# Designing a minibinder against a RelE/ParE family toxin

The target is a RelE/ParE family toxin from a type II toxin-antitoxin system of Rhodospirillales, possibly one domain of the full protein. The site is largely helical, mixing hydrophobic side chains with charged patches.

Target sequence: MLYYLVVYFFWRNKPGKSFVRVFTNKPFDRWAKKTTITDNQLVNAAVEVVRGEWDADLGGALYKKRIAETGKGKSGSYRTLIAMKVNGTVFFLHGFKKNDKGNITGKEKAELKKLAKVYVRLTDVQLNIAKIGKALREIKNG

Starting 75-residue binder: MTDEEKIERLKELIEKYSSKFIESVEDYGVIFEYDSKNSDDEDDKIDLLKNFIIRVILSFPVDLAELIIEFESEQ

Folding the sequences together gives this model.
């Protein structure tokens, strides 16, 4: 008994490289379907955000991150709004193209911060349930 | 632990996990309202509601199992 508890505790606390889990919600996927954004670009952006390489910290675990439009470079980019848990789980919640919208409104920002607080509180069990119902889509990155 | 002490502990755990479940339902509601507001398709809104109900229903037996495990670990 004690041996198995020690092995279980060691497994839960084992140091190692960050494992990034990347999710999208349905509104993001609907928007992204109209773009050139690939899942590989989303994973790369998520890894950068986990490393602290966001374009803006909006508070409340909400971040802004640019994703380049294919063939355009950074100035012709999509803007994405991302929630990030302390453990490196990343959620893409909202996106827009700079030329279609100057910036999100204060109301939209407040809504997204409220949403981000909810997502960062979700446990792994609750995330797996959200995948079953297809409320979230997990992007495989390995 | 006496039978009386076990009953009191179970009451405490029931309150704890009921509050946790209610908070989860409220959180799922925030997600559902946001996703529904940002949907243009009535069929998608129906699917979002179904997904919300599924999340609520599946969360209850998980919370109940966690309650039982916590109580048993203290015996």
């Amino acid at each position: 008994m004690l041996y198995y508890l020690v092995v279980y505790f060691f497994w839960r606390n084992k140091p190692g490289k960050s494992f990034v889990r990347v999710f999208t919600n349905k509104p993001f996927d609907r928007w992204a379907k109209k773009t050139t954004i690939t899942d590989n670009q989303l994973v790369n952006a998520a890894v950068e955000v986990v490393r602290g390489e966001w374009d803006a910290d909006l508070g409340g675990a909400l971040y802004k991150k640019r994703i380049a439009e294919t063939g355009k470079g950074k100035s012709g980019s999509y803007r994405t709004l991302i929630a990030m848990k302390v453990n490196g789980t990343v959620f893409f919640l909202h996106g827009f193209k700079k030329n279609d919208k100057g910036n999100i409104t204060g109301k939209e920002k407040a809504e997204l911060k409220k949403l981000a607080k909810v997502y960062v509180r979700l446990t792994d069990v609750q995330l797996n349930i959200a995948k079953i119902g297809k409320a979230l889509r997990e992007i495989k990155n390995g | 632990m006496t039978d009386e002490e076990k009953i009191e502990r179970l009451k405490e755990l029931i309150e704890k996990y009921s509050s946790k479940f209610i908070e989860s339902v409220e959180d799922y509601g925030v997600i559902f309202e946001y996703d529904s507001k940002n949907s243009d398709d009535e069929d998608d809104k129906i699917d979002l509601l179904k997904n919300f109900i599924i999340r609520v229903i599946l969360s209850f037996p998980v919370d109940l199992a966690e309650l039982i495990i916590e109580f048993e670990s203290e015996q």

All structures and outcomes here are model predictions, not experimental results. Each candidate applies changes to the reference, the best design so far. Residues belong to the binder unless marked as the target's.

## Candidate 1

The changes are p.Tyr28Phe + p.Asn38Tyr + p.Leu48Asn + p.Ile69Met. Tyr28 hydrogen-bonds to target Gln126, Asn38 rests on target Pro27, Leu48 grazes target Lys26, and Ile69 is free. Following these changes, predicted binding is greatly enhanced, making this the reference.

Tyr38 keeps the proline contact and hydrogen-bonds to target Arg30 (through backbone) and Glu111. Asn48 hydrogen-bonds to target Lys26, and Phe28 lies against target Gln126. The added polar bonds plausibly help.

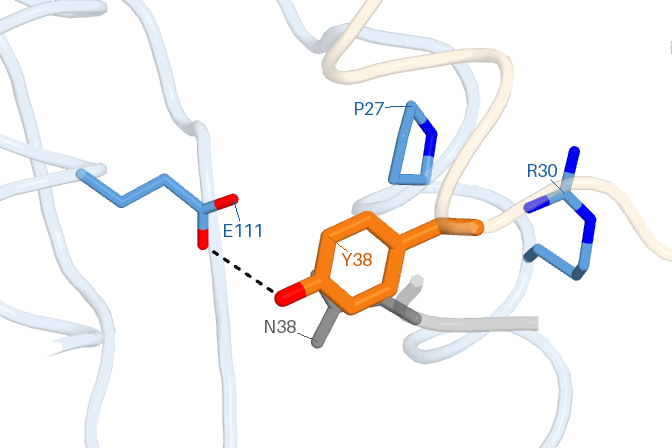
p.Asn38Tyr with target Pro27, Arg30 and Glu111 (old side chain gray, new orange, target blue). Only one of the repeated predictions is pictured each time, with dashes for its possible hydrogen bonds; the text follows the consensus of the predictions, so the two can differ.

## Candidate 2

In p.Asp40Ala + p.Arg55Lys + p.Leu58Gln + p.Val62Ile, loop residue Asp40 pairs with target Arg30. In the second helix, Arg55 grazes and Leu58 contacts target Ile129, while Val62 meets target Val125. When these enter the reference, modelled binding is sharply weakened.

Ala40 loses the salt bridge and Gln58 sets a polar group against a hydrophobic one; either could be costly.

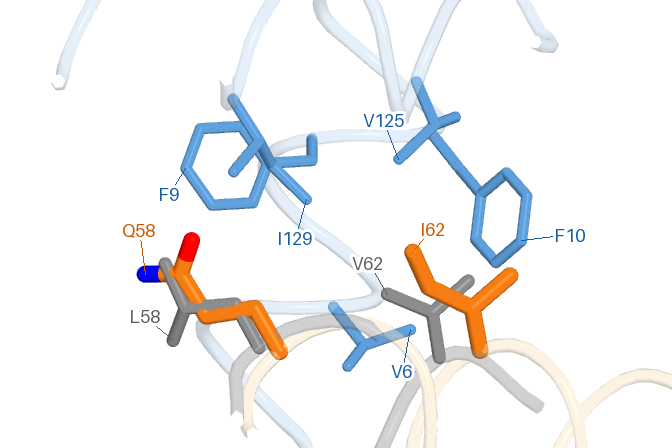
p.Val62Ile and p.Leu58Gln with target Val125 and Ile129.

## Candidate 3

With p.Asp27Leu + p.Tyr38Asn, the first helix gives up Asp27, which contacts target Val118 and Arg121, and Tyr38, which spans target Pro27, Arg30 and Glu111. Here is the call: predicted binding is far down.

The binder shifts, and neither new residue holds a contact. Losing the tyrosine's reach is a plausible cause.

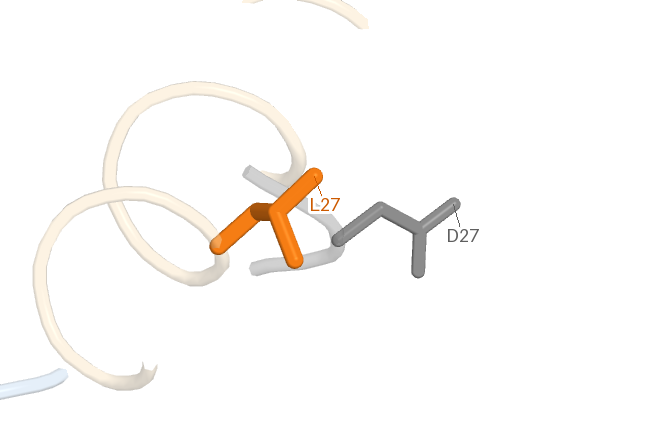
The site of p.Asp27Leu, with no target residue near enough to draw.

## Candidate 4

The changes p.Glu23Tyr + p.Tyr38Ile + p.Asp40Asn + p.Val62Ile replace a glancing contact with target Arg121, Tyr38's hydrogen bonds, the loop's salt bridge and a contact with target Val125. The computed outcome is a large loss of binding.

No reliable pose emerges. Ile38 lacks a hydroxyl and Asn40 a charge, which may undermine the polar patch.

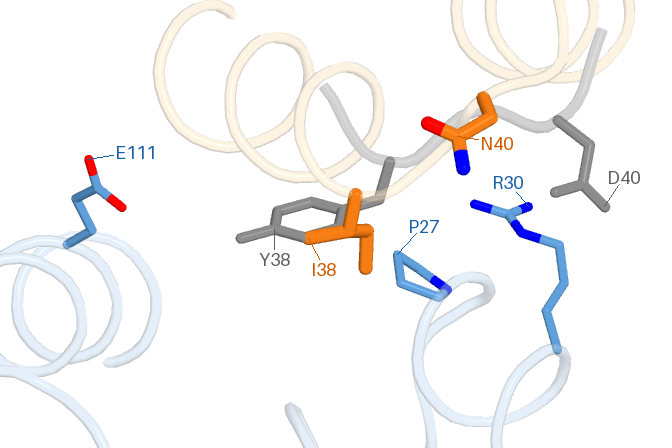
p.Tyr38Ile and p.Asp40Asn with target Pro27, Arg30 and Glu111.

## Candidate 5

Before p.Glu23Lys + p.Asp35Ala + p.Asp44Gln + p.Asn48His, Glu23 grazes target Arg121, Asp35 meets target Pro27, Asp44 pairs with target Lys26 and Arg30, and Asn48 bonds to that lysine. Following the changes, predicted binding is greatly reduced.

The placement is uncertain; removing acids opposite basic target residues is a likely problem.

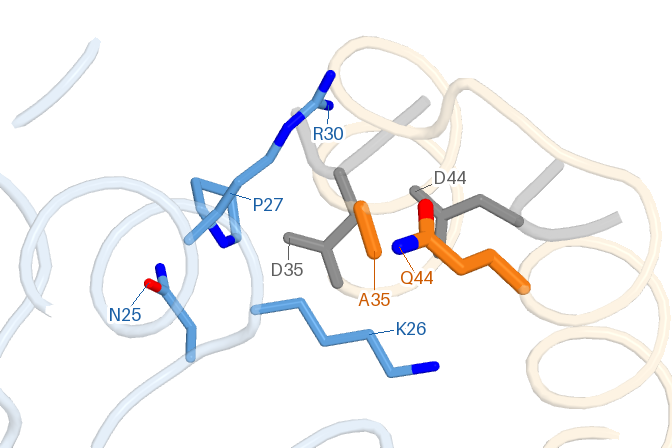
p.Asp44Gln and p.Asp35Ala with target Lys26, Pro27 and Arg30.

## Candidate 6

The pair p.Pro61Ile + p.Glu66Phe alters the second helix, where Pro61 brushes target Val6 and Glu66 has no lasting partner. When it is introduced, predicted binding is improved, and this becomes the reference.

Phe66 reaches target Val125, and Phe28 adds target Ile129 and Ala130. Ile61 makes no stable contact, but removing proline may steady the helix.

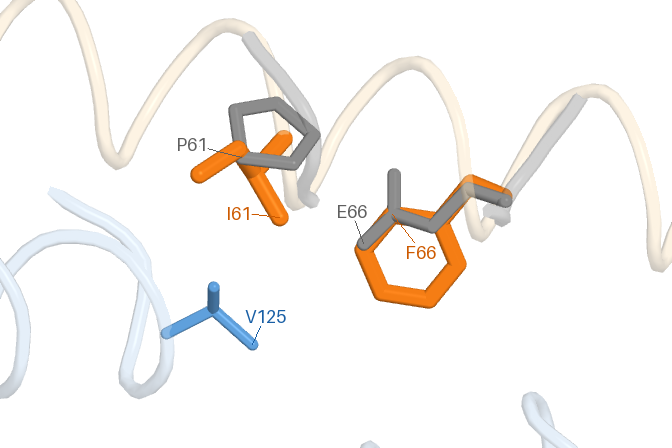
p.Glu66Phe and p.Pro61Ile with target Val125.

## Candidate 7

In p.Ile31Leu + p.Tyr34Gln + p.Asp44Glu + p.Arg55Tyr, Ile31 covers target Val118 and Tyr119, and Tyr34 covers target Pro27, Leu112 and Leu115. Asp44 holds its salt bridges, and Arg55 lies near target Gly133. The call: modelled binding is steeply down.

Gln34 keeps only target Leu115, Glu44 loses target Lys26, and Tyr38's hydrogen bonds disappear. These losses seem to outweigh Tyr55's added contacts.

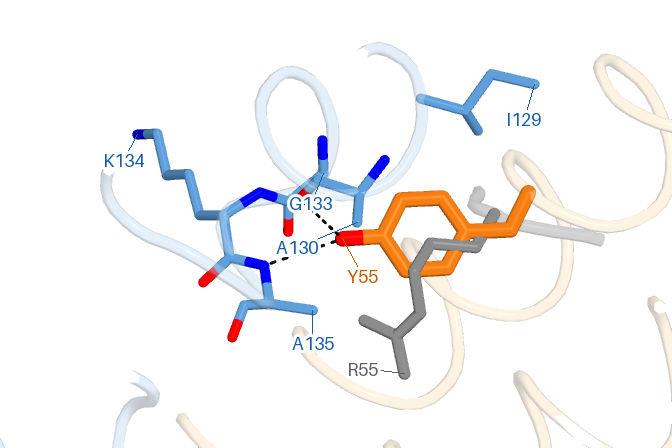
p.Arg55Tyr with target Ile129, Ala130, Gly133 and Ala135.

## Candidate 8

Before p.Leu58Ile + p.Ile68Leu, Leu58 sits against target Ile129 and Ile132, while Ile68 skims target Leu2. The predicted outcome is a loss of binding.

Ile58 misses target Ile132, Leu68 has no firm contact, and Phe28 loses target Ile129 and Ala130. Side-chain branching appears to matter here.

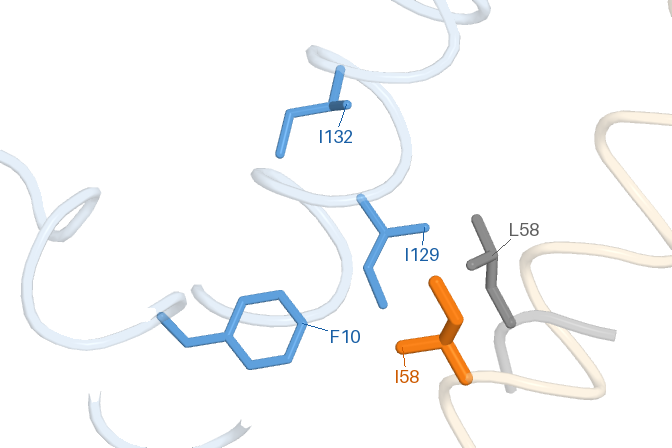
p.Leu58Ile with target Phe10, Ile129 and Ile132.

## Candidate 9

The changes are p.Asp27Glu + p.Lys37Ala + p.Asp40Thr + p.Ser59Gly. The first three old residues pair with target Arg121, Glu111 and Arg30 respectively; Ser59 brushes target Ile129. Following these changes, computed binding is much reduced.

Glu27 preserves its salt bridge, but the others lose contact. Lost charge pairs and a helix-loosening glycine probably contribute.

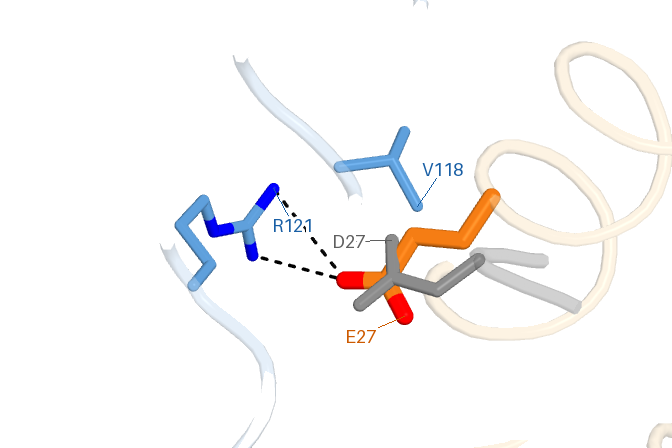
p.Asp27Glu with target Val118 and Arg121.

## Candidate 10

In p.Asn48Lys + p.Asn51Leu + p.Leu58Phe + p.Phe66Trp, the outgoing residues touch, in order, target Lys26, Gly133 and Lys134, Ile129 and Ile132, and Val125. When these changes are introduced, predicted binding is severely weakened.

No dependable pose remains. Lys48 may repel target Lys26, and larger side chains may crowd the interface.

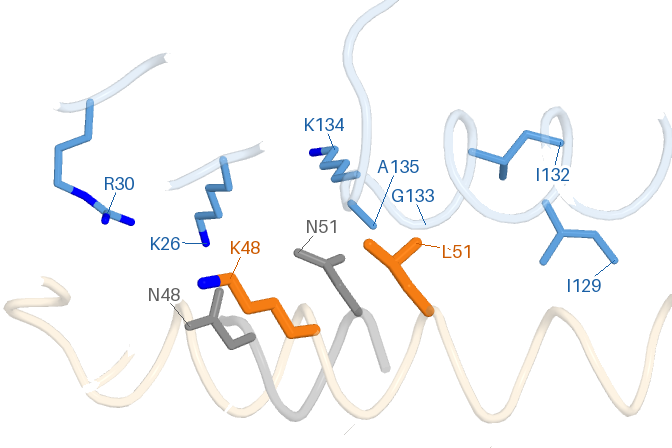
p.Asn51Leu and p.Asn48Lys with target Lys26, Gly133 and Lys134.

## Candidate 11

The pair p.Tyr34Trp + p.Asp44Glu enlarges the ring on target Pro27, Leu112 and Leu115 and lengthens the acid between target Lys26 and Arg30. Here the call is that predicted binding is down.

Trp34 gains target His94 and a hydrogen bond to the target's Leu93 backbone, but leaves the proline. Glu44 again keeps only the arginine, suggesting aspartate's length fits better.

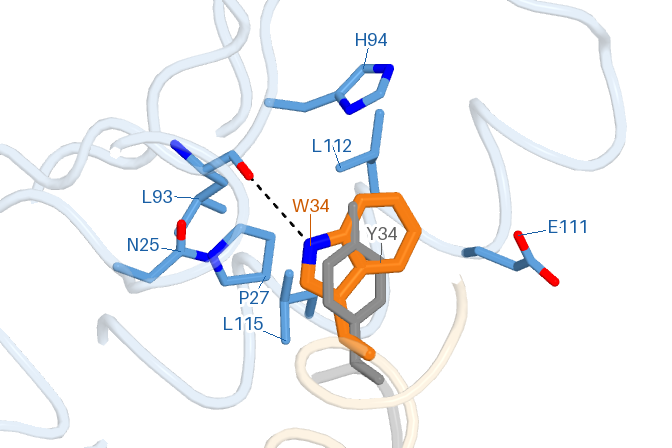
p.Tyr34Trp with target Pro27, Leu93, His94, Leu112 and Leu115.

## Candidate 12

Before p.Ser24Thr + p.Ile31Val + p.Asp44Val + p.Leu58Gln, Ser24 hydrogen-bonds to target Gln126, Ile31 covers target Val118 and Tyr119, Asp44 holds its basic partners, and Leu58 meets target Ile129 and Ile132. The outcome is a large predicted loss of binding.

The pose is unresolved, perhaps because charge pairing and hydrophobic packing suffer together.

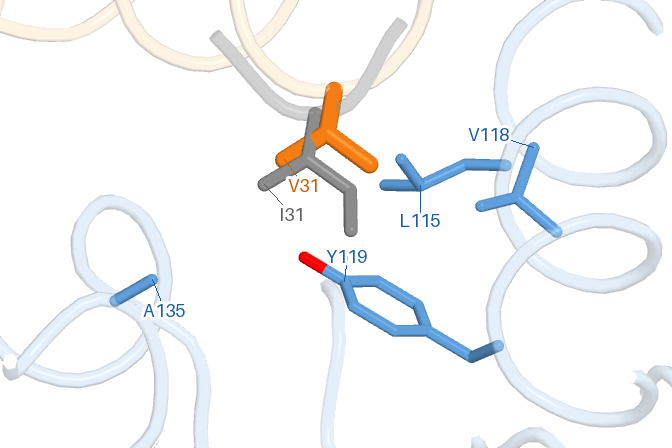
p.Ile31Val with target Leu115, Val118 and Tyr119.

## Candidate 13

In p.Asp27Leu + p.Val30Ala + p.Arg55Met, Asp27 touches target Val118 and Arg121, Val30 touches target Lys114 and Val118, and Arg55 lies along target Ile129, Gly133 and Ala135. Following these changes, modelled binding is enhanced, giving a new reference.

Leu27 nestles against target Val118, Arg121 and Leu122, while Glu23 takes over the salt bridge. Ala30 keeps target Val118, and Met55 adds target Ala130. Hydrophobic side chains seem to suit this surface, and Leu27's fit here points toward the tyrosine's removal as candidate 3's problem.

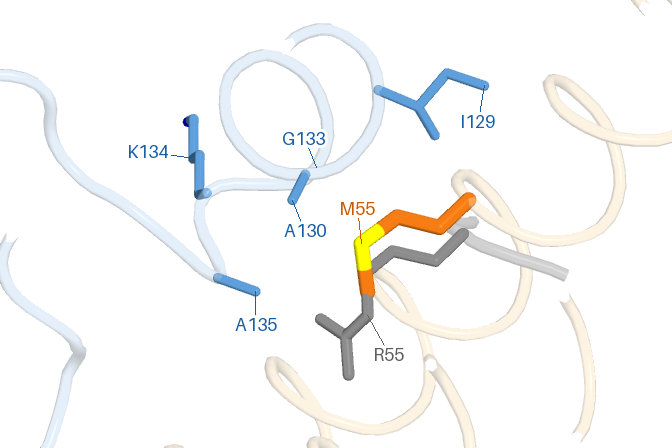
p.Arg55Met with target Ile129, Ala130, Gly133 and Ala135.

## Candidate 14

Before p.Phe28His + p.Asn51Gln + p.Ile68Val + p.Met69Thr, Phe28 covers target Leu122, Gln126 and Ile129, Asn51 bonds to the target's Gly133 backbone, and Ile68 and Met69 meet target Leu2 and Tyr3. When these are introduced, predicted binding is essentially unchanged, and the reference stays.

His28 hydrogen-bonds to the target's Gln126 backbone and Gln51 to target Lys26, possibly offsetting lost contacts.

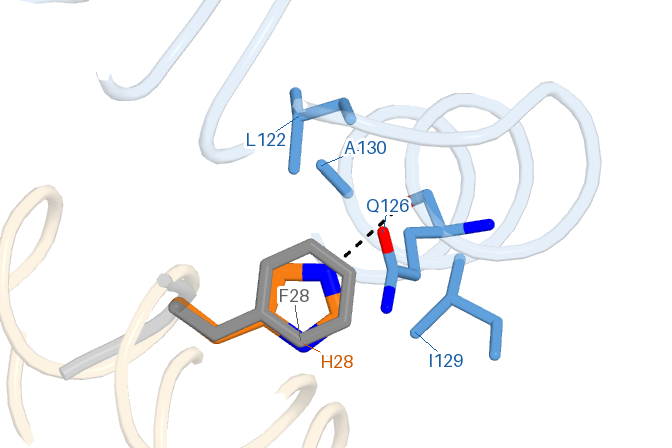
p.Phe28His with target Leu122, Gln126 and Ile129.

## Candidate 15

The changes p.Tyr38Glu + p.Met55Tyr + p.Leu58Asn + p.Ser59Asn replace the ring bonded to target Glu111 and three residues around target Ile129. The call: computed binding is far down.

Glu38 approaches the like charge of target Glu111, Tyr55 keeps only target Ile129, and Asn58 barely reaches the surface. Repulsion and thinner packing likely combine.

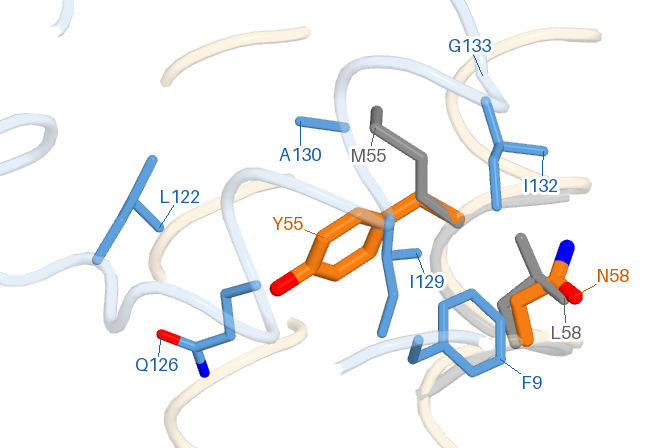
p.Met55Tyr and p.Leu58Asn with target Ile129, Ala130, Ile132 and Gly133.

## Candidate 16

In p.Glu23Met + p.Asp44Arg + p.Leu58Ile, the outgoing acids pair with target Arg121, Lys26 and Arg30, and Leu58 contacts target Ile129 and Ile132. The expected outcome is a major loss of binding.

No trustworthy pose appears. Arg44 would face positive charges where aspartate attracts them.

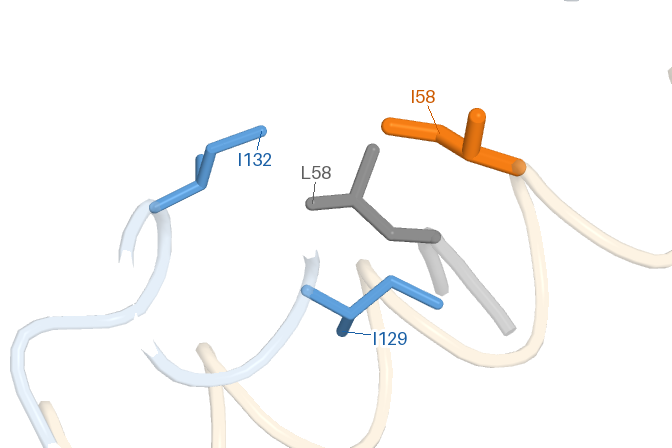
p.Leu58Ile with target Ile129 and Ile132.

## Candidate 17

Before p.Ile31Gly + p.Leu58Arg + p.Ser59Asp, Ile31 covers target Val118 and Tyr119, Leu58 meets target Ile129 and Ile132, and Ser59 is peripheral. Following the changes, predicted binding is drastically reduced.

The placement is uncertain. Glycine probably leaves a gap, while the new charges face hydrophobic surface.

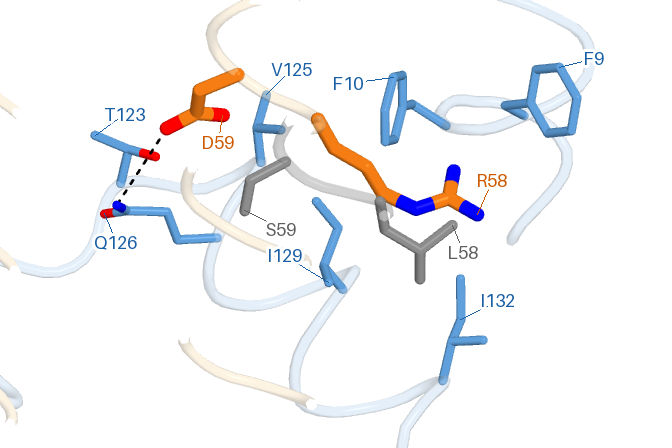
p.Leu58Arg and p.Ser59Asp with target Val125, Ile129 and Ile132.

## Candidate 18

In p.Ser24Thr + p.Phe28Ile + p.Asp35Glu + p.Met69Gln, Ser24 and Phe28 both engage target Gln126, Asp35 meets target Pro27, and Met69 meets target Tyr3. When these are introduced, modelled binding is weakened.

Thr24 keeps its hydrogen bond and Glu35 gains contacts, but Ile28 disengages and Gln69 only skims the target. Position 28 may need a ring.

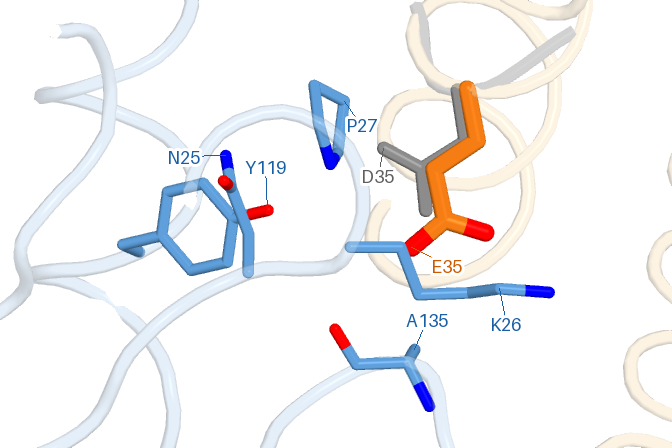
p.Asp35Glu with target Lys26, Pro27 and Ala135.

## Candidate 19

The changes p.Asp40Gly + p.Asp47Pro + p.Asn48Phe remove salt bridges to target Arg30 and Lys26 and a hydrogen bond to that lysine. Here is the call: predicted binding is sharply down.

The binder shifts, with Phe48 landing on target Ile129, Ala130 and Gly133. Lost polar anchors and a proline in the helix are likely causes.

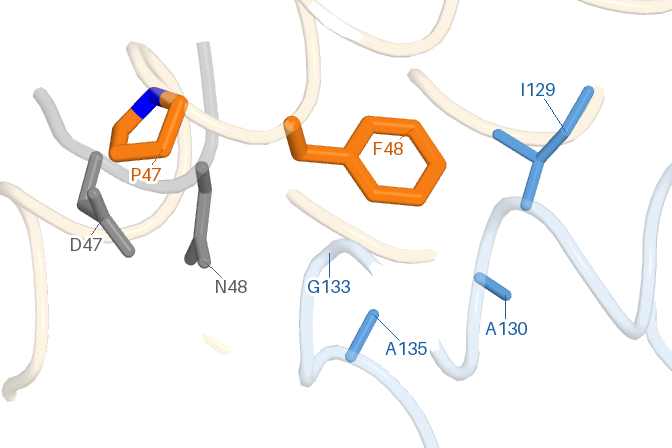
p.Asn48Phe and p.Asp47Pro with target Ile129, Ala130 and Gly133.

## What this target wants from a binder

Candidate 13 is the best design, carrying the changes from candidates 1 and 6 as well as its own. Its interface is modelled confidently, and its predicted binding is far better than the starting design's.

Final sequence: MTDEEKIERLKELIEKYSSKFIESVELFGAIFEYDSKYSDDEDDKIDNLKNFIIMVILSFIVDLAFLIMEFESEQ

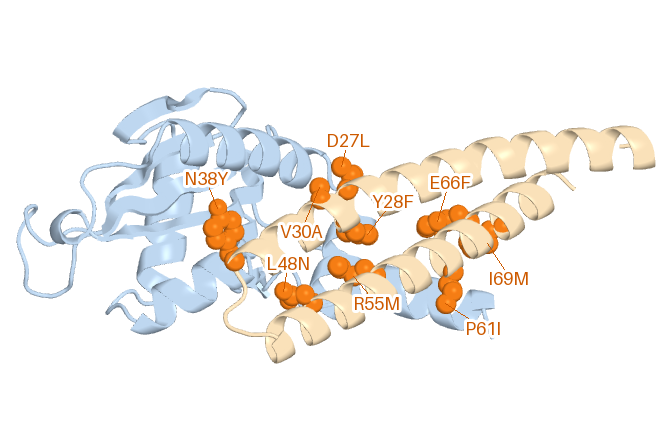
The final complex, with the target pale blue, the binder pale orange and changed side chains as orange spheres.

Changes always come in groups, so individual preferences are inferences. The predictions favor hydrophobic Leu27 and Ile31 around target Val118, a ring at 28, and Met55 and Leu58 around target Ile129. Phe66, finally resting on target Phe10, extends this packing.

They also favor Tyr34 and Tyr38 over target Pro27, with Lys37 and Tyr38 engaging target Glu111. Asp40, Asp44, Asp47 and Asn48 complement target Lys26 and Arg30, and Glu23 pairs with target Arg121.

The predictions argue against removing or reversing those charges, lengthening Asp44, replacing either tyrosine, or adding proline or glycine to the helices. Every candidate that alters Ile31 or Leu58 fares worse, even when the replacement is chemically similar.